The binder covers a surface of the N-terminal methionine acetyltransferase NatE made of largely hydrophobic strands, bordered by helices and by loops bearing tyrosines and basic side chains.

Target sequence: MGVNNVVGILGNTYYGDICVGAIACRQEKRDGGGVKLYIMTLGVLAPYRRLGIGSKLLQHCLDICRQDPGIWEIYLHVQTNNDEAIAFYKKFGFEISGIIHNYYKRIVPPDCYVLSKSLVPQAGGSSSSTSTS

Starting minibinder, 89 residues: GLSFSEKAKKQLKEEFPNLSEEIVREIVEKPLFAYFDEEDPNILKVFAVDKNGKAYLFVIRVEDGKKTVELILGEQDNPGQEAFNSHYV

The two are predicted to dock like this:
């Protein structure tokens, strides 16, 4: 077994002493440079959903990414019929950037969307790059 | 002691060539997270990664002091959904 550079962003949240949600990510090499962050899972236990916990976990992850200029992209796979998840990630600036047919082996539909968010500023796209401070 | 069901042994042989019973014993001891199922308190769900960063969910029955891996879900089984019964909040 070799050593691997799995550098994850792991966030947990608690109500009292109970862990009720988590986000887990891994870093991957990105074609064209930089690092892309893959969200392996983001979830909240059913009794604690719709309390803003998932938003806090995702925002925590995005805040970490903002502080690391080596991370150029964050992405995940979502089953194509999961409209609620798609809407959730779109509120955080994710876009559907692709589709993978027959990605899942044992569920229907087996297709996933790739949802991604670029984390690099677009040079020249916005005109307000004056002297910084 | 971690045991493996016949289904899990078949999965290790046929679906997960980079895992072995020995490797699973190692990685479930250091999970990313784990919790008992809300509906079946004898089921422990363990989310872990291998040395290459590939994610797995291990469904482990815990009864009478024995732990048995009953099911292994890899990334193309949507393990995050099984772990939380959802990919979102």
């Amino acid at each position: 077994m070799g050593v691997n550079n799995v550098v994850g962003i792991l966030g947990n949240t608690y109500y009292g002493d109970i862990c009720v949600g988590a986000i887990a990510c891994r870093q991957e090499k990105r074609d064209g440079g930089g690092v892309k962050l893959y969200i392996m899972t983001l979830g909240v236990l059913a009794p604690y959903r719709r309390l803003g916990i998932g938003s806090k976990l995702l925002q925590h992850c995005l805040d970490i990414c903002r502080q690391d200029p080596g991370i150029w992209e964050i992405y995940l796979h979502v089953q194509t019929n999961n409209d609620e998840a798609i809407a959730f990630y779109k509120k955080f600036g994710f876009e559907i950037s692709g589709i993978i047919h027959n990605y899942y082996k044992r569920i229907v539909p087996p297709d996933c969307y790739v949802l991604s968010k670029s984390l690099v500023p677009q040079a020249g796209g916005s005109s307000s790059s004056t002297s910084t401070s | 002691g971690l045991s493996f069901s016949e289904k899990a042994k078949k999965q290790l042989k046929e679906e997960f060539p980079n895992l072995s019973e020995e490797i699973v014993r190692e990685i479930v001891e250091k999970p990313l997270f784990a919790y008992f199922d809300e509906e079946d308190p004898n089921i422990l769900k363990v989310f872990a990664v291998d040395k290459n960063g590939k994610a797995y969910l291990f469904v482990i029955r815990v009864e009478d002091g024995k732990k048995t891996v009953e099911l292994i879900l890899g990334e193309q089984d949507n393990p995050g959904q099984e772990a939380f019964n959802s990919h979102y909040v």

All structures and binding changes here are computed by a model, not measured at the bench.

In the starting design, the first lead, strand residues F33, Y35 and F47 lie across target A22, M40, T41 and L45. The binder's E75 pairs with target R26, its E15 and D77 pair with target R106, and its C-terminal tail reaches target V44 and F88. Mutations always refer to the binder.

What does F84L/H87S/V89E do in the tail?

Prediction: Binding is about as likely as before, and the lead stays. The pose shifts, position 84 gives up its packing on target G43, V44 and L45, and E89 leaves the hydrophobic patch at target V44 and F88. Why these losses cost so little is unclear.

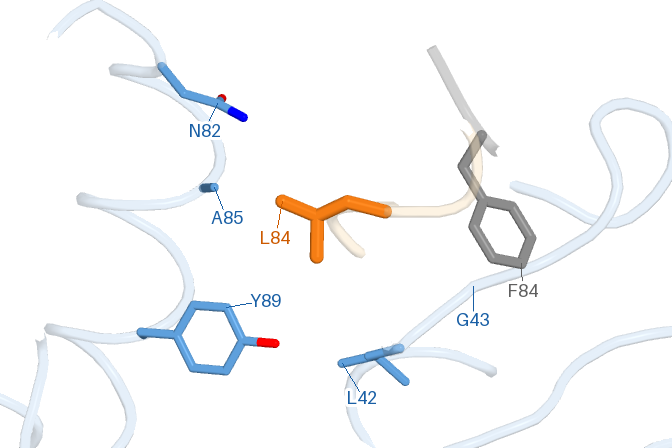
F84L near target L42, G43 and N82, with the old binder laid onto the new pose (old side chain gray, new orange, target blue). Only one of the repeated predictions is pictured each time, with dashes for its possible hydrogen bonds; the text goes by what most predictions agree on, which may be fewer bonds.

How does E38L/F47I/F84L, spanning a loop, strand 3 and the tail, fare?

Prediction: It is expected to hurt. In a shifted pose, I47 loses target M40 and only grazes T41, L38 leaves target P47, and L84 keeps just target G43. Aliphatic side chains may cover this surface less well than rings, though no mutation is isolated.

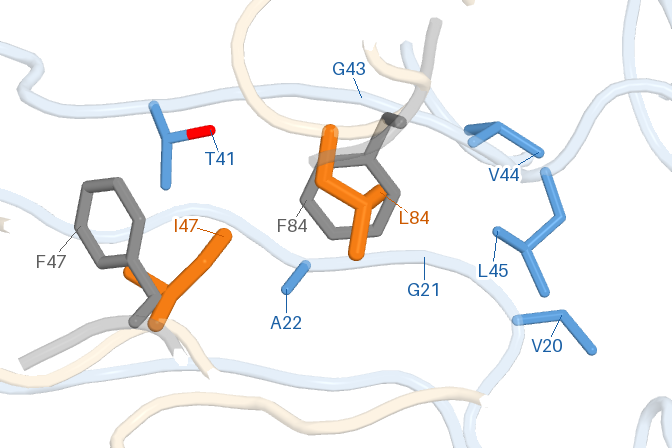
F84L and F47I beside target A22, T41, G43 and L45.

What about N78D/V89L, in the long final loop?

Prediction: The model sees no real difference, so neither is kept. D78 rests on target Y104 as the similarly shaped asparagine does. Although the pose moves, L89 stays in hydrophobic company, keeping target F88 and trading V44 and G54 for L42.

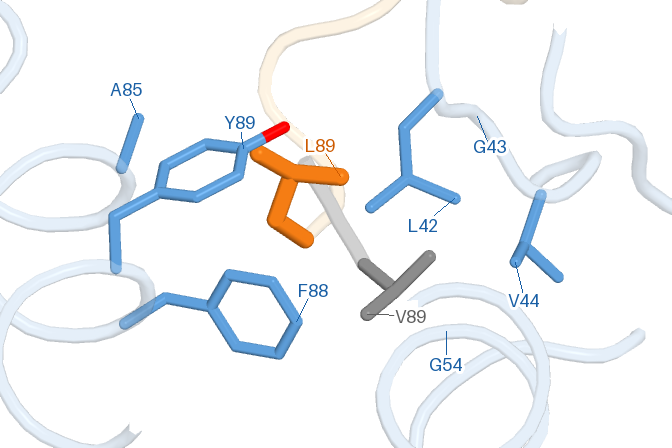
V89L among target L42, V44, G54 and F88.

What happens when F33K/Y88D puts charges on strand 2 and the tail?

Prediction: This design is less likely to bind, by the model. Position 33 loses target A22 and T41, position 88 loses target E84 and A85, and the pose shifts. Neither charge finds a steady partner, so probably nothing repays the lost aromatic packing.

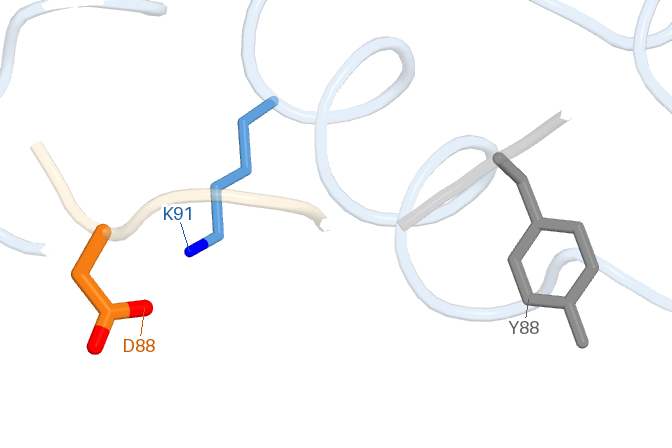
Y88D with target K91, the old binder laid onto the new pose.

Does A34S/N78G, on strand 2 and the final loop, change anything?

Prediction: The pair is expected to help, and this design becomes the current lead. The contacts do not explain it: position 34 has no steady target contact either way, and G78 only brushes target Y104, where asparagine packs. Glycine may let the loop bend more favorably.

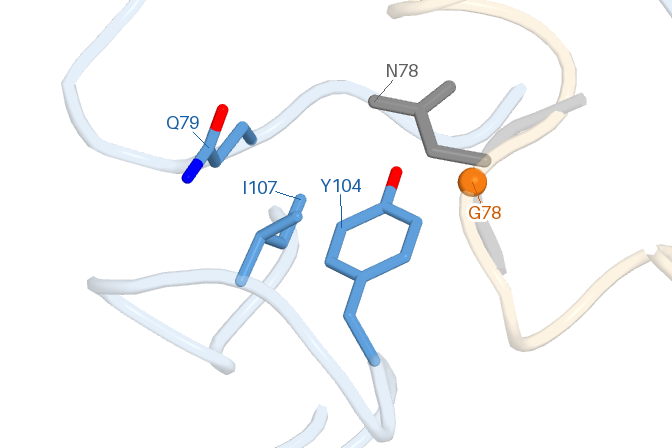
N78G near target Q79, Y104 and I107.

How does the current lead take F33Y/F84L, on strand 2 and the tail?

Prediction: Modelled binding becomes less likely. Y33 keeps target A22 but exchanges C19 and T41 for I9. Whereas F84 lies against target G21, A22, G43 and L45, leucine merely skims M40 and T41. F84L also appears in an earlier neutral design, so it cannot simply take the blame.

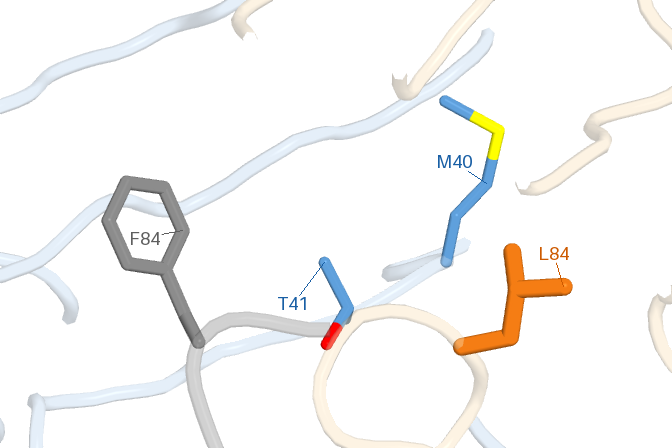
F84L by target M40 and T41, the old binder laid onto the new pose.

What comes of N52M/K54Y, at the entry to strand 4?

Prediction: Expected binding is essentially unchanged, and the lead stands. Old and new side chains alike only graze the target's N-terminus or R26, suggesting peripheral positions. New packing elsewhere, including binder H87 on target T41 and V78, brings no net benefit.

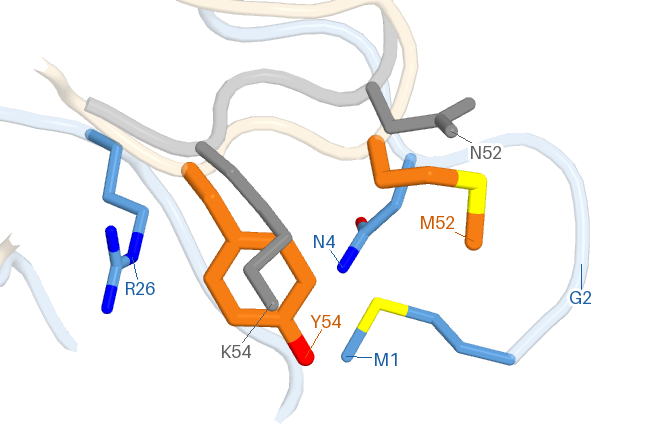
N52M and K54Y near target M1, G2, N4 and R26.

And D77Y/Y88Q, both in the final loop?

Prediction: The design is far less likely to bind, by the model. In the current lead, D77 forms salt bridges with target K105 and R106, while Y88 lies against target R49 and N82 and bonds to the V44 backbone. The variant cannot be placed reliably, so the importance of that charge and ring is only an inference.

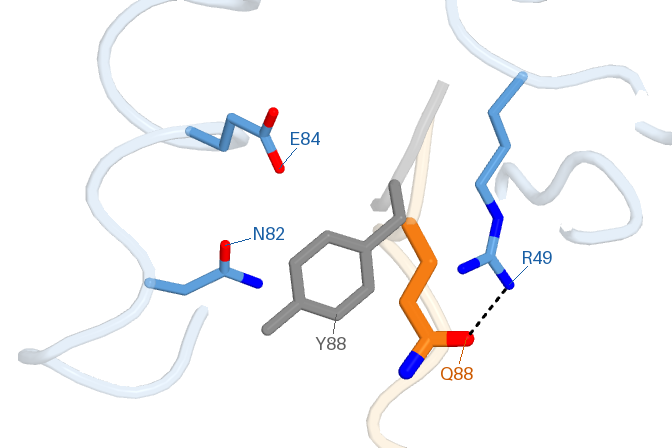
Y88Q with target R49, N82 and E84.

What is the effect of N52D/A55G/Q76R, in and around strand 4?

Prediction: Binding is more likely, by the model, and all three are carried forward. R76 keeps glutamine's contacts with target Y103 and K105 and adds a hydrogen bond to the target N102 backbone, plausibly through its longer reach. D52 and G55 hardly meet the target, but may still contribute.

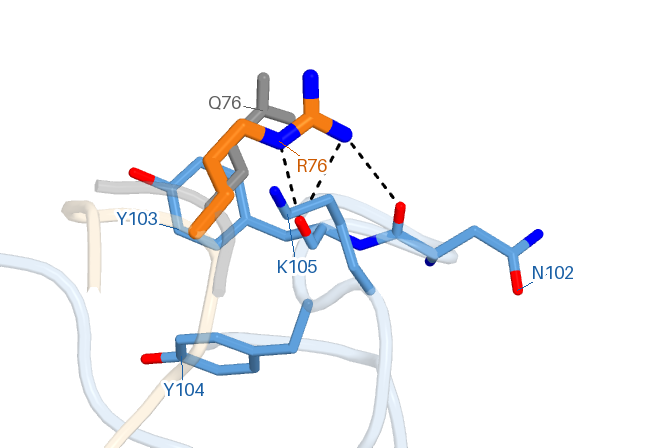
Q76R alongside target N102, Y103, Y104 and K105.

Where does F33L/R76E, on strand 2 and the final loop, leave the design?

Prediction: These mutations are expected to hurt. L33 touches target C19 in place of I9, A22 and T41. E76 loses the hydrogen bonds to the target N102 and Y103 backbone, as fits a carboxylate that cannot donate to carbonyls.

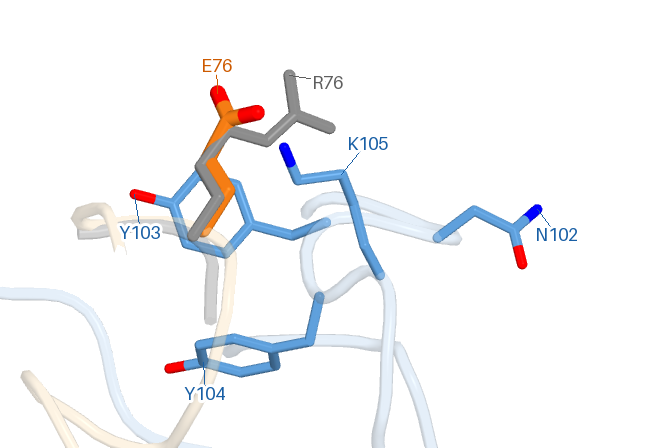
R76E beside target N102, Y103 and K105.

What if strand mutation F33Y joins N85V/H87V in the tail?

Prediction: The model makes binding less likely. H87 nestles against target L76, V78 and Y89 and hydrogen-bonds to target L42, H77 and Y89. Valine, with no ring or polar side-chain atoms, contacts only target N82. V85 also loses a backbone bond to target T41, while Y33 keeps target A22 and T41, so the tail looks the likelier cause.

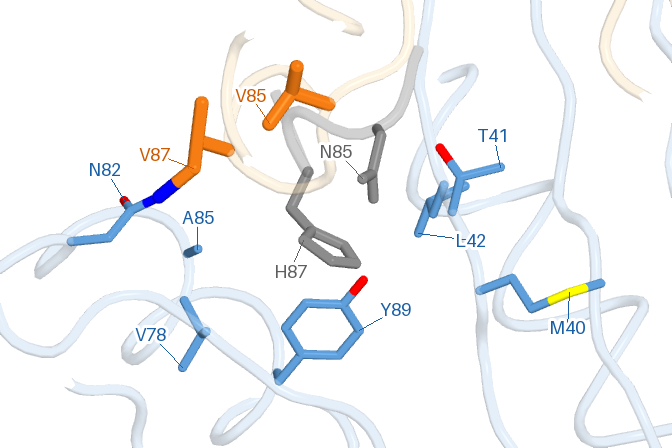
H87V and N85V among target T41, L42, N82 and Y89.

How does F16M/Y35Q/N85F, across two loops and strand 2, compare?

Prediction: It is expected to hurt, for no obvious local reason. Q35 keeps target L45 and adds a bond to the target C19 backbone, F85 retains its backbone bond to target T41, and position 16 has little contact to lose. Binder S86 does lose its bond to target N82, which may matter.

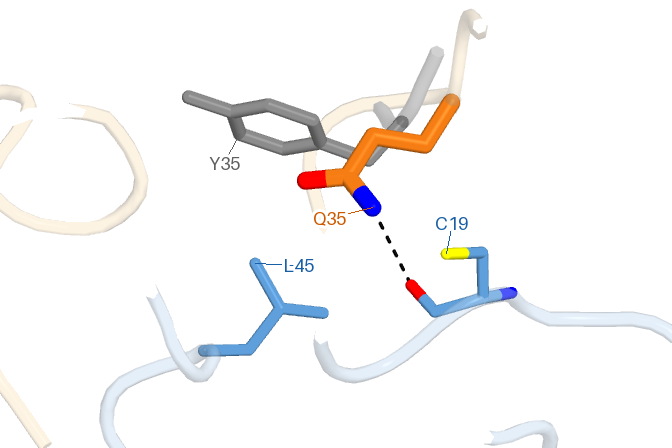
Y35Q with target C19 and L45.

What follows from F47M/R76E/P79K, on strand 3 and the final loop?

Prediction: Binding becomes far less likely in the model. M47 keeps target T41 but loses A24 and M40, E76 again forfeits its bonds to target N102 and Y103, and K79 only brushes target I107. The pose shifts, and binder E15 and D77 both part from target K105, suggesting that the disruption spreads.

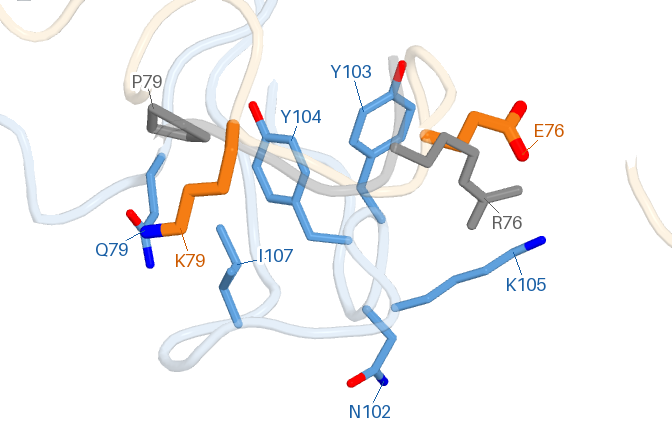
R76E and P79K near target N102, Y103, K105 and I107.

What does the loop mutation P79R do alone?

Prediction: It is expected neither to help nor to hurt, and is not kept. Arginine, like proline, just grazes target I107. A positive charge thus seems tolerated here, which points to F47M or R76E in the previous design.

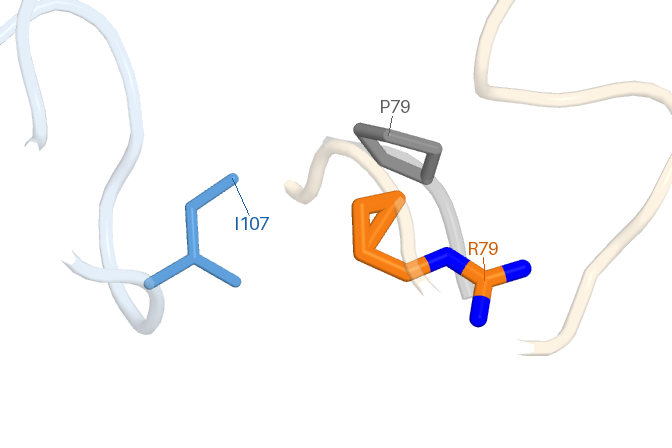
P79R next to target I107.

How about D50N/V89I, on strand 3 and at the C-terminus?

Prediction: The pair is expected to hurt greatly. I89 keeps target R50 and F88 but loses L42, V44 and G54. The pose shifts, and binder S86 and H87 lose backbone bonds. The larger side chain may fit poorly, although an earlier lead tolerates leucine and glutamate here. Position 50 has no steady target contact, but could affect the binder's fold.

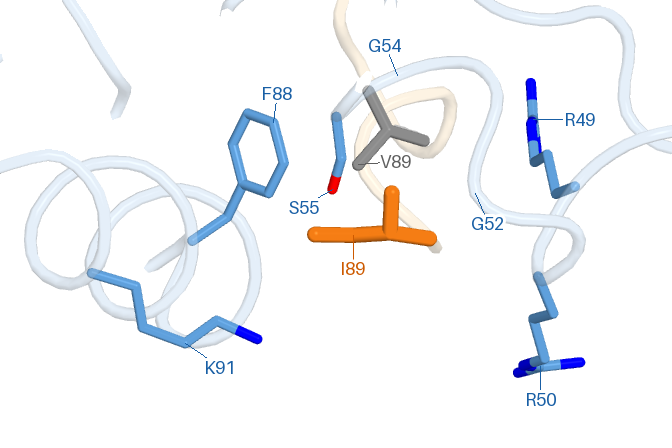
V89I near target R50, G54 and F88.

What results from F33L/G55I/E75I, on strands 2 and 4 and the final loop?

Prediction: By the model, this design is far less likely to bind. With no dependable pose, only the old contacts offer clues. The mutations remove the ring lying on target I9, A22 and T41 and the acid paired with target R26, and add bulk near target M40.

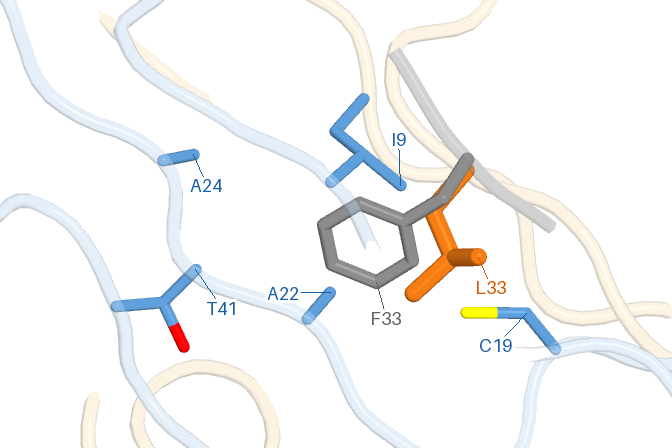
F33L by target I9, A22 and T41, the variant laid onto the earlier design's pose.

What does E15R/Q81W do, in helix 1 and the final loop?

Prediction: Computed binding is less likely. E15 pairs with target K105 and R106, whereas arginine brings a like charge close to R106 and probably repels it. W81 gains packing and a hydrogen bond at target M40, evidently too little to compensate.

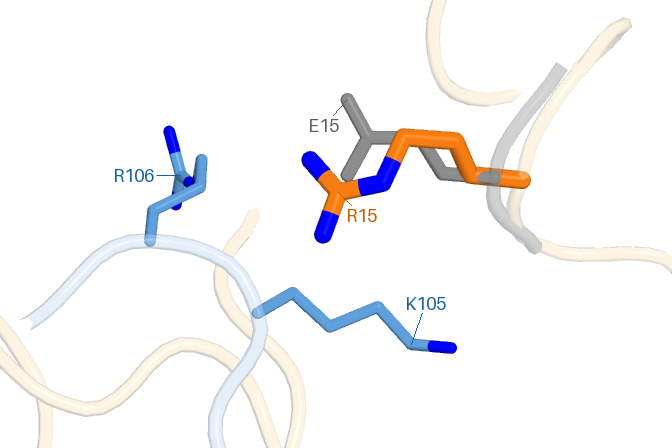
E15R with target K105 and R106.

And Y35M by itself, on strand 2?

Prediction: It is expected to help, and joins the lead. Tyrosine rests only on target L45, while methionine also reaches target C19, V20, G21 and A22. Its flexible, nonpolar chain probably follows this hydrophobic stretch better than a rigid ring or the polar glutamine tried earlier.

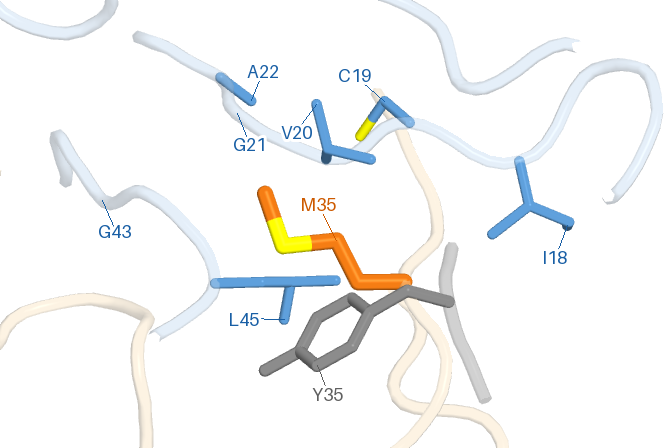
Y35M among target C19, V20, G21, A22 and L45.

The best design overall carries A34S/Y35M/N52D/A55G/Q76R/N78G. The model places it confidently and finds it far more likely to bind than the start.

Final sequence: GLSFSEKAKKQLKEEFPNLSEEIVREIVEKPLFSMFDEEDPNILKVFAVDKDGKGYLFVIRVEDGKKTVELILGERDGPGQEAFNSHYV

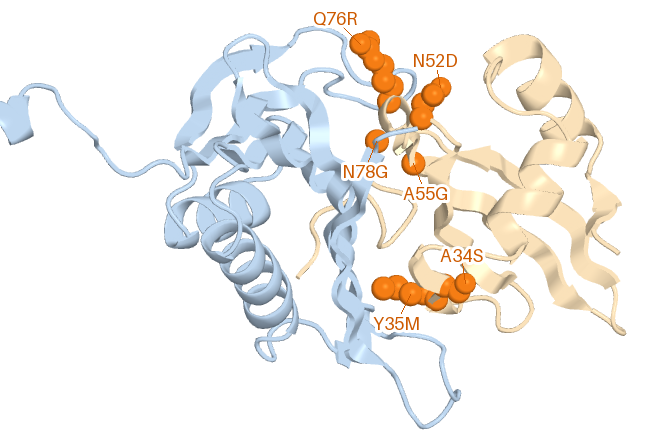
The final complex, with the target pale blue, the binder pale orange and side chains that differ from the start as orange spheres.

The predictions favor a hydrophobic binder sheet, with phenylalanines at 33 and 47 over target A22, A24, M40 and T41, and methionine at 35 along target C19 to A22 and L45. Only Y35M is shown to help on its own; the other preferences are inferred from combined mutations and their contacts.

Around that core, they favor acids at binder 15 and 77 for target K105 and R106, and at 75 for target R26. Position 76 suits a hydrogen-bond donor such as arginine, facing the target N102 and Y103 backbone, with glycine nearby at 78. In the tail, they favor histidine at 87 for target H77 and Y89, tyrosine at 88 against target R49, and a compact valine at 89 by target L42 and F88.

Binder positions 52, 54 and 79 appear tolerant. The predictions argue against replacing the sheet's phenylalanines, removing or reversing the paired acids, putting glutamate at 76, or disturbing the tail's backbone hydrogen bonds.